Biochemist: The target is the Pasteurellaceae sulfurtransferase complex subunit TusC: MKLAFVFTQSPFACAASREGLDALLAATAFAEAEDIGVFFIEDGVLNLSSALQPHLLMQKDSSAAFKLLDLYDIEQRYAAEEAWHSFGMNSQNSLIQTQLLPFNELMQKLATAEKVLTF

The starting minibinder is: DILAYARRELYKIADRLKFKNEEEREEIEDIIEAFVRLVEMYGLTEEEVEELIEELRKMLKPPPPDIDDFFEAMKKLVKIARKRFRERRRRRQQ

In silico complex, binder last:
Amino acid sequence: MKLAFVFTQSPFACAASREGLDALLAATAFAEAEDIGVFFIEDGVLNLSSALQPHLLMQKDSSAAFKLLDLYDIEQRYAAEEAWHSFGMNSQNSLIQTQLLPFNELMQKLATAEKVLTF
Amino acid sequence: DILAYARRELYKIADRLKFKNEEEREEIEDIIEAFVRLVEMYGLTEEEVEELIEELRKMLKPPPPDIDDFFEAMKKLVKIARKRFRERRRRRQQ
């Protein structure tokens, strides 16, 4: 894993999630999808909720949703298990497939990345 | 401009799709806006956008496609656009 993108804020926390998605799109221009990992921790897990996804109005310049990770062939997607369960997330209310890991295991994966960007 | 052109043509294609509810419509709109974002980020030319949209029309030929057909076609389109961008970038570095 060369690039790790870490989302720590909810989709309602201003533009952080949009900025992270833009950075992911730009990264696909010069890195292979298998070299990119996406991590959802803390409130960032809420970005995966189909029930809480911001409508177009929250993304005033463009609508970008985390469903787009499938469009870009980014399959390395991880969410902190503890936060996932604390927010009542499940497979039926998640926008995309993610692998649930205990937070400590998630941090161990992040430690292998050459570069980490946090949003 | 190029972004407005791309958006307009993609929404015309989407109007012919078979979709069942507002949730599917919102998903289609998200996919369209994501592709328009890609056009901007890759700096695609008007000619490149026209070629990509024509490829999309070929992939979505009759019978009327559904949202799954549209999504799969758009995934292929993104791969084509990314390959062209990388080829241009490599040539400029030589």
């Amino acid at each position: 894993m060369k690039l790790a993108f870490v989302f720590t804020q909810s989709p309602f926390a201003c533009a952080a999630s949009r900025e992270g998605l833009d950075a992911l799109l730009a990264a696909t221009a010069f890195a292979e999808a298998e070299d990119i990992g996406v991590f959802f921790i803390e409130d960032g897990v809420l970005n995966l909720s189909s029930a809480l996804q911001p409508h177009l109005l929250m993304q005033k310049d463009s609508s970008a949703a985390f469903k787009l990770l499938d469009l870009y062939d980014i399959e390395q997607r991880y969410a902190a298990e503890e936060a996932w369960h604390s927010f009542g997330m499940n497979s039926q209310n998640s926008l995309i497939q993610t692998q649930l890991l205990p937070f400590n295991e998630l941090m161990q994966k992040l430690a292998t990345a050459e570069k980490v960007l946090t949003f | 401009d190029i972004l407005a052109y791309a958006r307009r043509e993609l929404y015309k294609i989407a109007d012919r799709l078979k979709f069942k509810n507002e949730e599917e419509r919102e998903e289609i709109e998200d996919i369209i806006e994501a592709f328009v974002r890609l056009v901007e980020m890759y700096g695609l030319t008007e000619e490149e956008v026209e070629e990509l949209i024509e490829e999309l029309r070929k992939m979505l030929k009759p019978p009327p496609p559904d949202i799954d057909d549209f999504f799969e076609a758009m995934k292929k389109l993104v791969k084509i656009a990314r390959k062209r961008f990388r080829e241009r970038r490599r040539r400029r570095q030589q």

Structural biologist: All the structures and binding outcomes here are predictions from modelled complexes, not measurements.

Biochemist: If the binder swaps I2→L, E23→D and R37→K were the only differences from the starting design, would predicted binding remain the same?

Structural biologist: Yes, about the same, so the start remains the running best. On binder helix 2, K37 keeps arginine's salt bridge to target D22 and its packing against target L25, and no longer crowds the positive target R18. Binder position 2 stays out of contact, and the new D23 only grazes target H55.

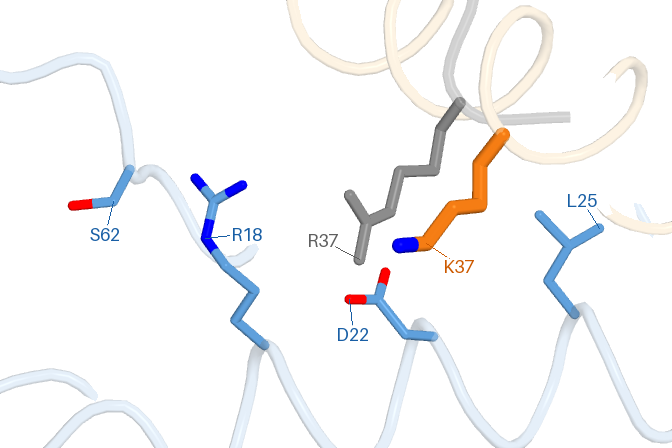
Binder R37→K near target R18, D22, L25 and S62, with the old side chain gray, the new one orange and target residues blue. Here and below, any dashes link polar atoms that lie close in one sampled model; the discussion ignores those that don't recur across predictions.

Biochemist: How does the variant with I31→R, L38→I and F85→H stack up against the running best on predicted binding?

Structural biologist: Behind it, with no reliable pose. Binder F85, on helix 4, rests against target A29, and histidine is a more polar partner for that methyl group. Binder I31 brushes target L68, where a charge may be unwelcome, while L38 has no steady contact. The swaps come together, so none can be singled out.

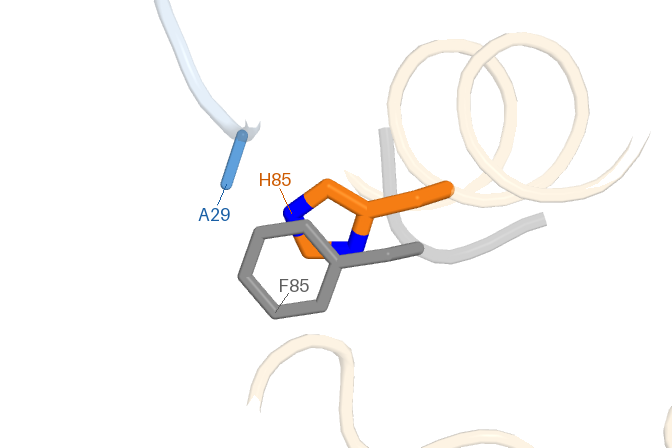
Binder F85→H beside target A29.

Biochemist: In the computational model, does A34→V tighten or loosen the complex?

Structural biologist: It loosens it, and the binder's placement becomes uncertain. Binder A34, on helix 2, sits against target L68. Valine branches right beside the backbone and is less comfortable in a helix, so I infer that this spot needs a small residue.

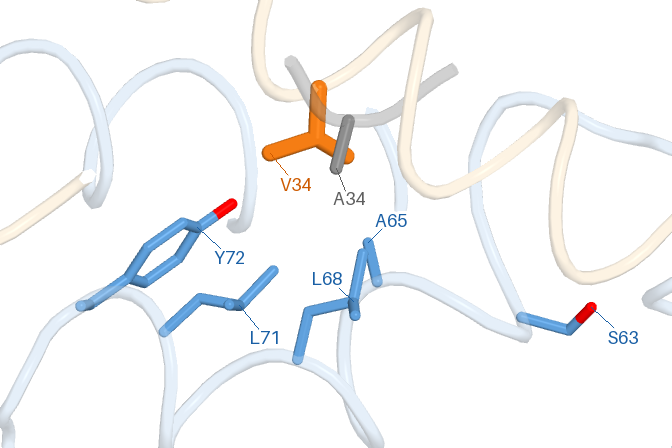
Binder A34→V among target A65, L68, L71 and Y72.

Biochemist: With only E29→V, R37→H and M74→F changed, would predicted binding hold steady?

Structural biologist: No, it would fall sharply, leaving no dependable pose. Histidine is shorter than arginine and mostly neutral, so it probably cannot keep binder R37's salt bridge to target D22. Binder M74 only grazes target L71, and a rigid ring might fit badly there; binder E29 has no steady contact. The cause remains open.

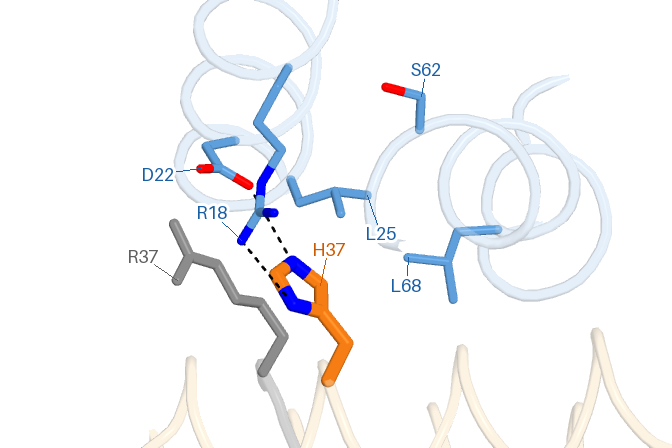
Binder R37→H near target R18, D22 and L25.

Biochemist: Where does E46→R stand against the running best in the predictions?

Structural biologist: Roughly level, so it is not kept. Position 46, on binder helix 3, has no steady target contact with either charge. Elsewhere, binder R82 gains a hydrogen bond to the backbone of target T28, while binder R89 loses its bond to the backbone of target A29.

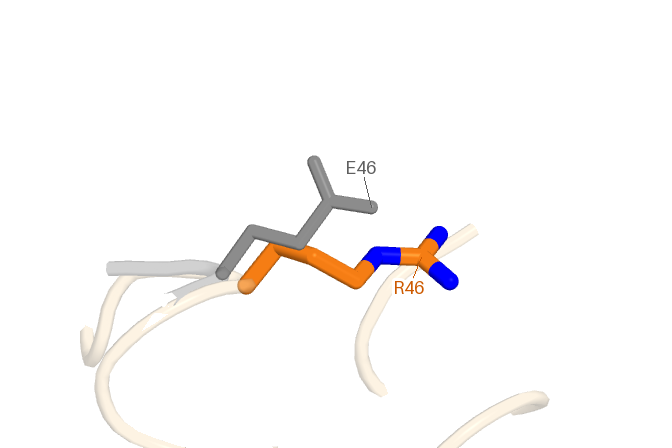
Binder E46→R, with no target residue close enough to draw.

Biochemist: Do L38→D, R82→I and R89→L together tighten or loosen the modelled complex?

Structural biologist: They tighten it greatly, and this becomes the running best. On binder helix 2, L38 has no steady contact, whereas D38 packs against target Y72 and hydrogen-bonds to it; a carboxylate suits a tyrosine hydroxyl. On helix 4, I82 touches the target only lightly, as the arginine does, and L89 trades firmer contact with target A29 and F30 for a brush with the latter. Binder I31 also settles against target L71, and binder K75 pairs with target D73. The Y72 bond is a plausible contributor, but no swap is isolated.

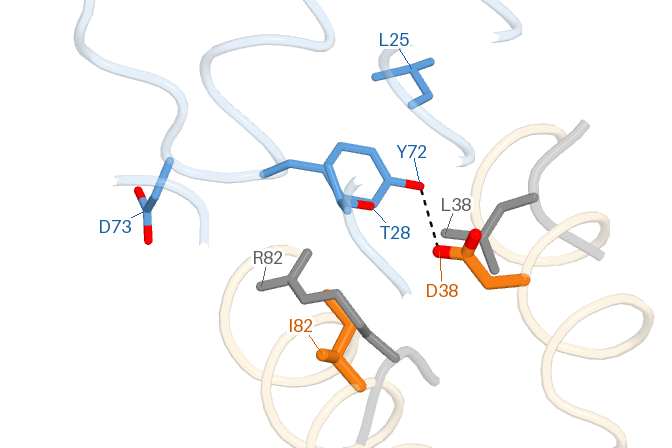
Binder R82→I and L38→D with target L25, T28, Y72 and D73.

Biochemist: If R86→Y were the only difference from this running best, would predicted binding remain the same?

Structural biologist: No, it would drop steeply, with no trustworthy pose. Binder R86, on helix 4, hydrogen-bonds to the backbone of target T28, A29 and A31 and forms a salt bridge with target E32. Exposed carbonyls at a helix end suit arginine's positive charge and spread of donors, and tyrosine presumably cannot substitute.

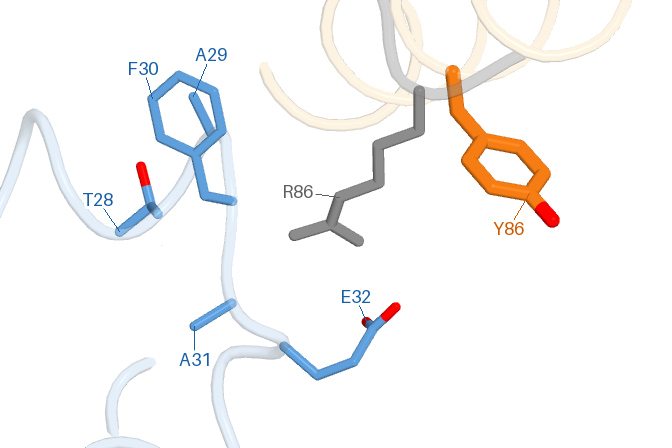
Binder R86→Y, overlaid on the earlier pose, near target T28, A29, A31 and E32.

Biochemist: How does R37→K by itself compare with the running best on predicted binding?

Structural biologist: It comes out ahead and is carried forward. In this background, binder R37 only skims target D22 and L25. Lysine makes a salt bridge with D22, which seems to outweigh its nearness to the positive target R18. In the first step, arginine already has that bridge, which may be why the same swap, in different company, brings no gain there.

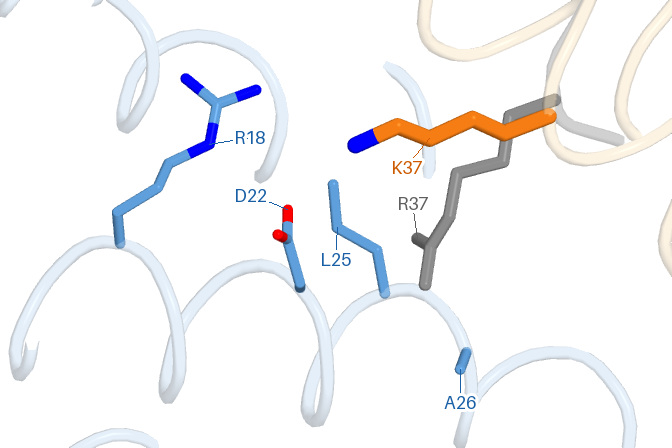
Binder R37→K with target R18, D22, L25 and A26.

Biochemist: In the model, do E26→H, K75→Y and I82→Q tighten or loosen the complex?

Structural biologist: They loosen it severely, and no clear pose emerges. Binder K75 lays its chain against target L71 and pairs its charge with target D73, a pairing tyrosine cannot make. That is my main suspect, though binder E26, lightly touching target H55 and S62, and binder I82, lightly touching target T28 and Y72, change too.

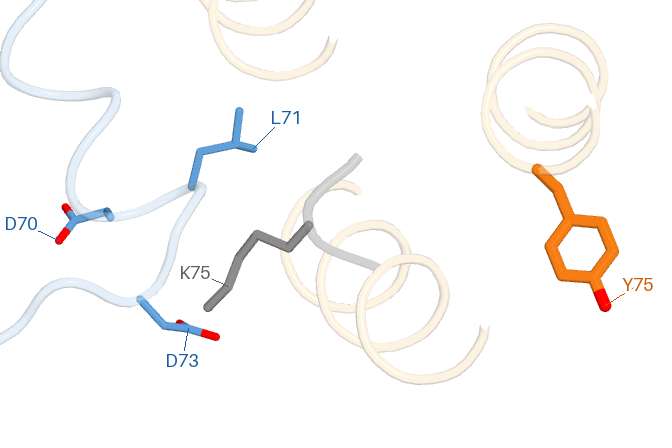
Binder K75→Y, overlaid on the earlier pose, near target D70, L71 and D73.

Biochemist: Would predicted binding stay the same with E50→D alone?

Structural biologist: Yes, essentially, and the running best stands. The swap shortens an acidic side chain on binder helix 3, and neither version makes steady contact with the target.

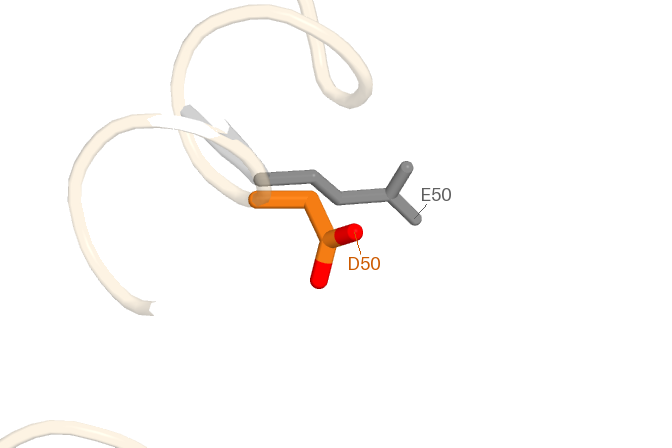
Binder E50→D, with no target residue within drawing range.

Biochemist: How does the D30→L variant stack up on predicted binding?

Structural biologist: About even with the running best, so it is set aside. Binder D30, on helix 2, only grazes target A64, A65 and L68, while leucine packs against A65 and L68. A nonpolar side chain suits that surface, but the added contact yields no clear gain.

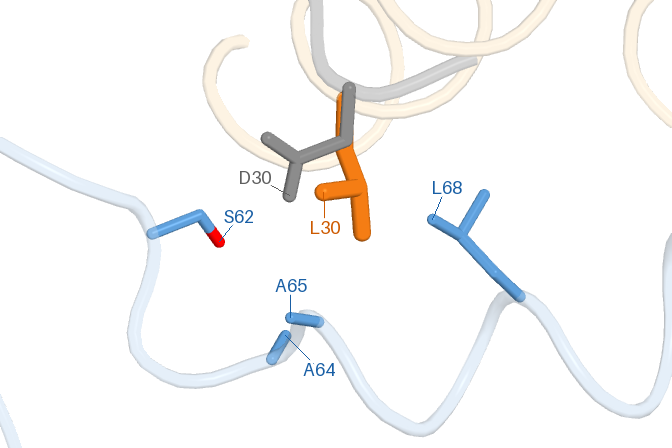
Binder D30→L near target S62, A64, A65 and L68.

Biochemist: Do R16→K, F35→L and L89→R make the computed complex tighter or looser?

Structural biologist: Much looser. Binder L89 by now packs against target F30, a good nonpolar match, whereas arginine hardly reaches it. Binder K75 loses its bridge to target D73 and binder R86 its bond to target A29, although binder Y42 gains a hydrogen bond to target T28. Binder positions 16 and 35 have no steady target contact, but the smaller L35 might disturb the binder's own packing, so position 89 cannot take all the blame.

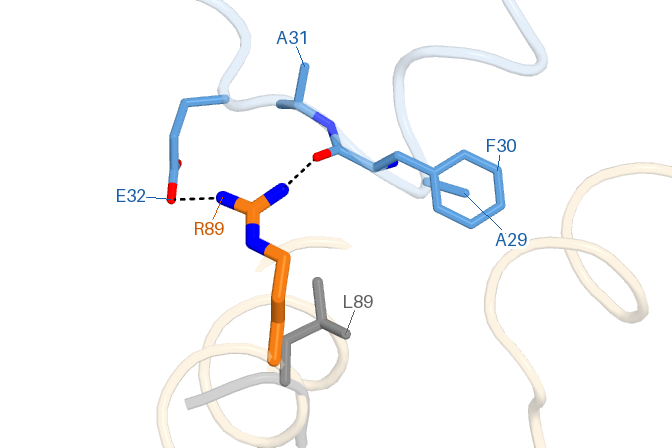
Binder L89→R, with the old binder laid onto the new pose, near target A29, F30, A31 and E32.

Biochemist: If F71→I, F85→L and R86→Y were the only differences, would predicted binding be unchanged?

Structural biologist: No, it would be far weaker, without a credible pose. Binder F71 packs against target D70 and L71, and binder F85 against target A29 and F30, so both swaps remove a contacting ring. But R86→Y is very costly alone, so this step says little about its companions.

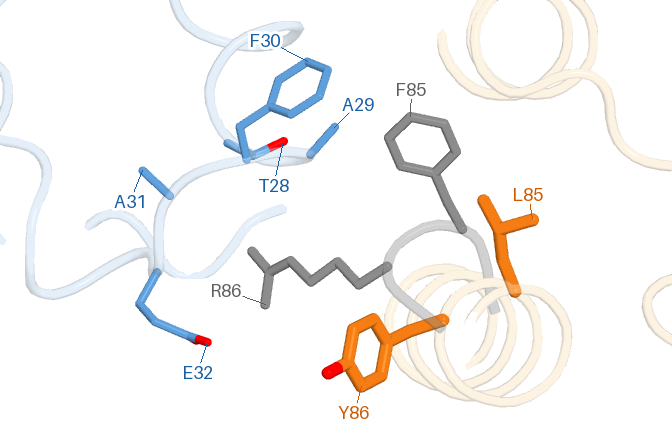
Binder R86→Y and F85→L, overlaid on the earlier pose, near target T28, A29, F30, A31 and E32.

Biochemist: How do K12→E, D30→L and I31→Y together compare with the running best on predicted binding?

Structural biologist: They are ahead, giving a new running best. On binder helix 2, L30 packs against target S62, A64 and A65, and Y31 covers target L68 as well as the L71 that isoleucine reaches. Binder position 12 stays out of contact. Binder E23 gains a salt bridge with target K67, while binder F71 loses its packing and K75 its bridge. Since D30→L alone is level, I suspect the broad ring of Y31, perhaps helped by the leucine, but it is not tested separately.

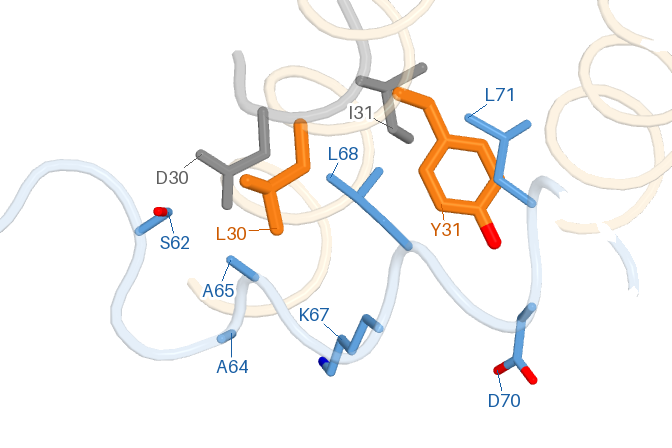
Binder D30→L and I31→Y with target S62, A64, A65, L68 and L71.

Biochemist: In the model, do L30→F, Y31→F and K79→R tighten or loosen the complex?

Structural biologist: They loosen it drastically, and the pose becomes unreliable. A ring may be too bulky where binder L30 meets target S62, A64 and A65. The other swaps are milder: binder position 31 keeps a ring for the target's leucines, and position 79 keeps the charge that pairs with target D73. Still, either could contribute.

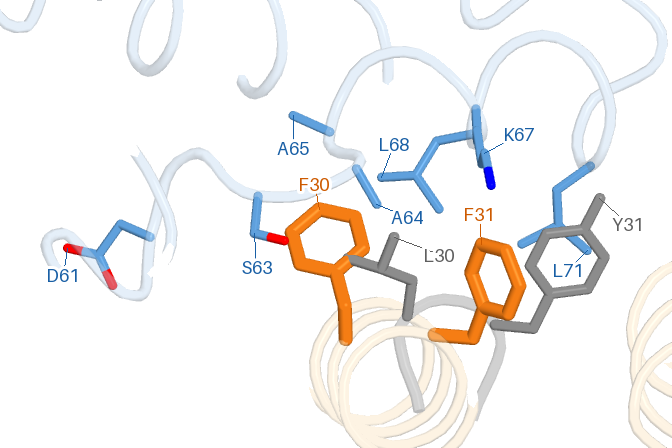
Binder L30→F and Y31→F near target A64, A65, K67, L68 and L71.

Biochemist: With just L30→Y, D38→Y and F85→L, would predicted binding remain the same?

Structural biologist: No, it would decrease greatly, with no convincing pose. Binder position 30 again receives a ring, D38 loses the carboxylate that bonds to target Y72, and F85 loses the ring lying against target A29 and F30. Crowding at binder position 30 would fit this step and the previous one, but any of these swaps could matter.

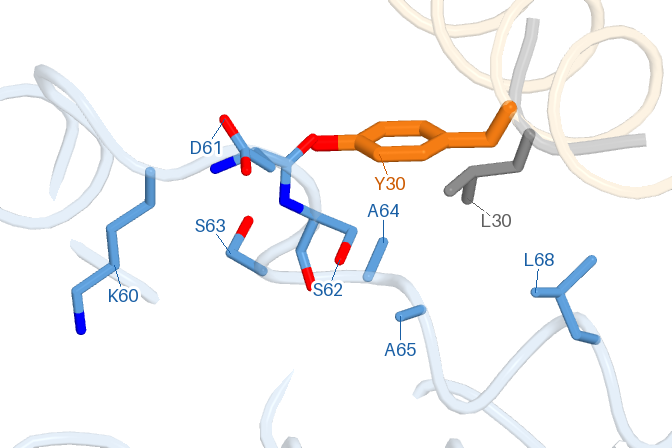
Binder L30→Y, overlaid on the earlier pose, near target S62, A64, A65 and L68.

Biochemist: Where does L52→I place against the running best on predicted binding?

Structural biologist: Roughly level, and it is not adopted. Neither isomer at this site on binder helix 3 has steady contact with the target. Binder K75 stops packing against target D70, with no evident cost.

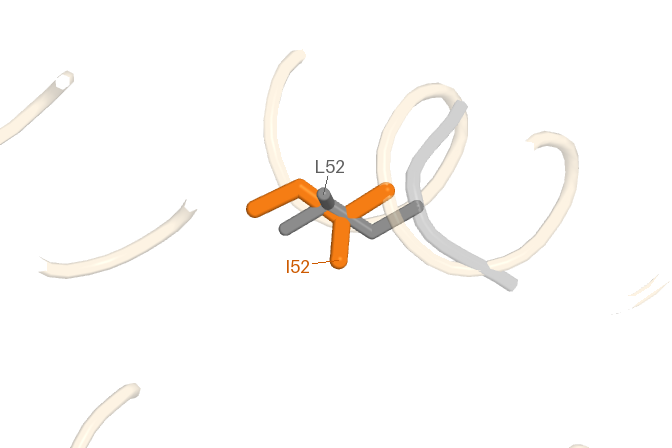
Binder L52→I, with no target residue near enough to show.

Biochemist: Do I28→A, Y31→F and I82→R tighten or loosen the modelled complex?

Structural biologist: Neither appreciably, so the running best stays. Binder F31 packs against target L68 and L71 just as tyrosine does, suggesting that the hydroxyl is dispensable. Binder position 82 moves its packing from target Y72 to A29, and binder position 28 stays out of contact. Binder F71 regains its packing and E23 loses its salt bridge, among other shifts that seem to balance.

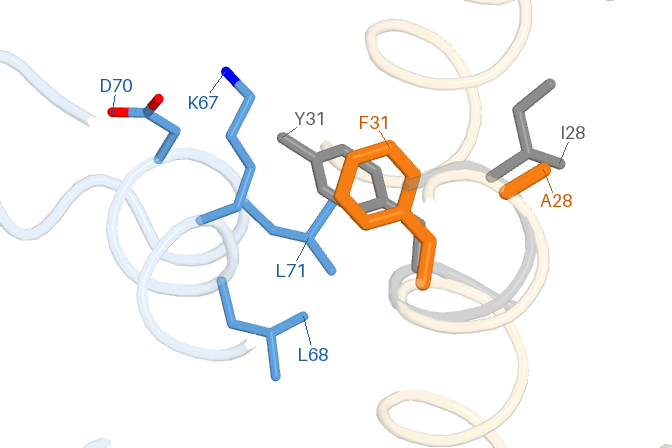
Binder Y31→F and I28→A with target K67, L68, D70 and L71.

Biochemist: Which design is best overall?

Structural biologist: The one carrying K12→E, D30→L, I31→Y, R37→K, L38→D, R82→I and R89→L. It is predicted to bind far better than the start, with a confidently modelled interface. Its sequence is: DILAYARRELYEIADRLKFKNEEEREEIELYIEAFVKDVEMYGLTEEEVEELIEELRKMLKPPPPDIDDFFEAMKKLVKIAIKRFRERLRRRQQ

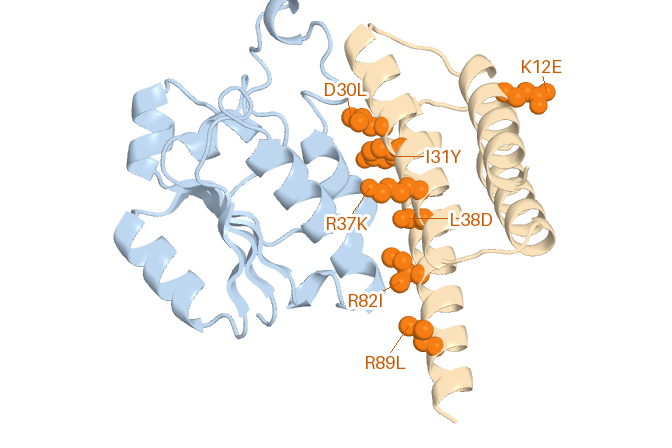
The whole final complex, with the target pale blue, the binder pale orange and side chains that differ from the start as orange spheres.

Biochemist: What does this target want from a binder?

Structural biologist: The predictions favor binder helices 2 and 4 covering two largely nonpolar patches edged with charges. For the patch running from target A64 to Y72, they favor leucine at binder position 30, an aromatic ring at 31, a small alanine at 34, aspartate at 38 to bond with target Y72, and nonpolar packing from V78, with some latitude at 82. At its rim, binder E23 and E27 pair with target K67, and binder K75 and K79 lie by target D70 and D73.

For the patch around target A26, A29 and F30, they favor binder M41, Y42, F85 and L89, with arginine at 86 engaging the target's backbone and E32. Lysine is favored at binder position 37, although its bridge to target D22 is not a steady contact in the final model.

The clearest things to avoid are valine at binder position 34 and tyrosine at 86, each predicted to weaken binding alone. Rings at binder position 30, and losing the charge at 37, 38 or 75, are suspect only from combined swaps. The swaps tried on helix 3, away from the target, make little predicted difference.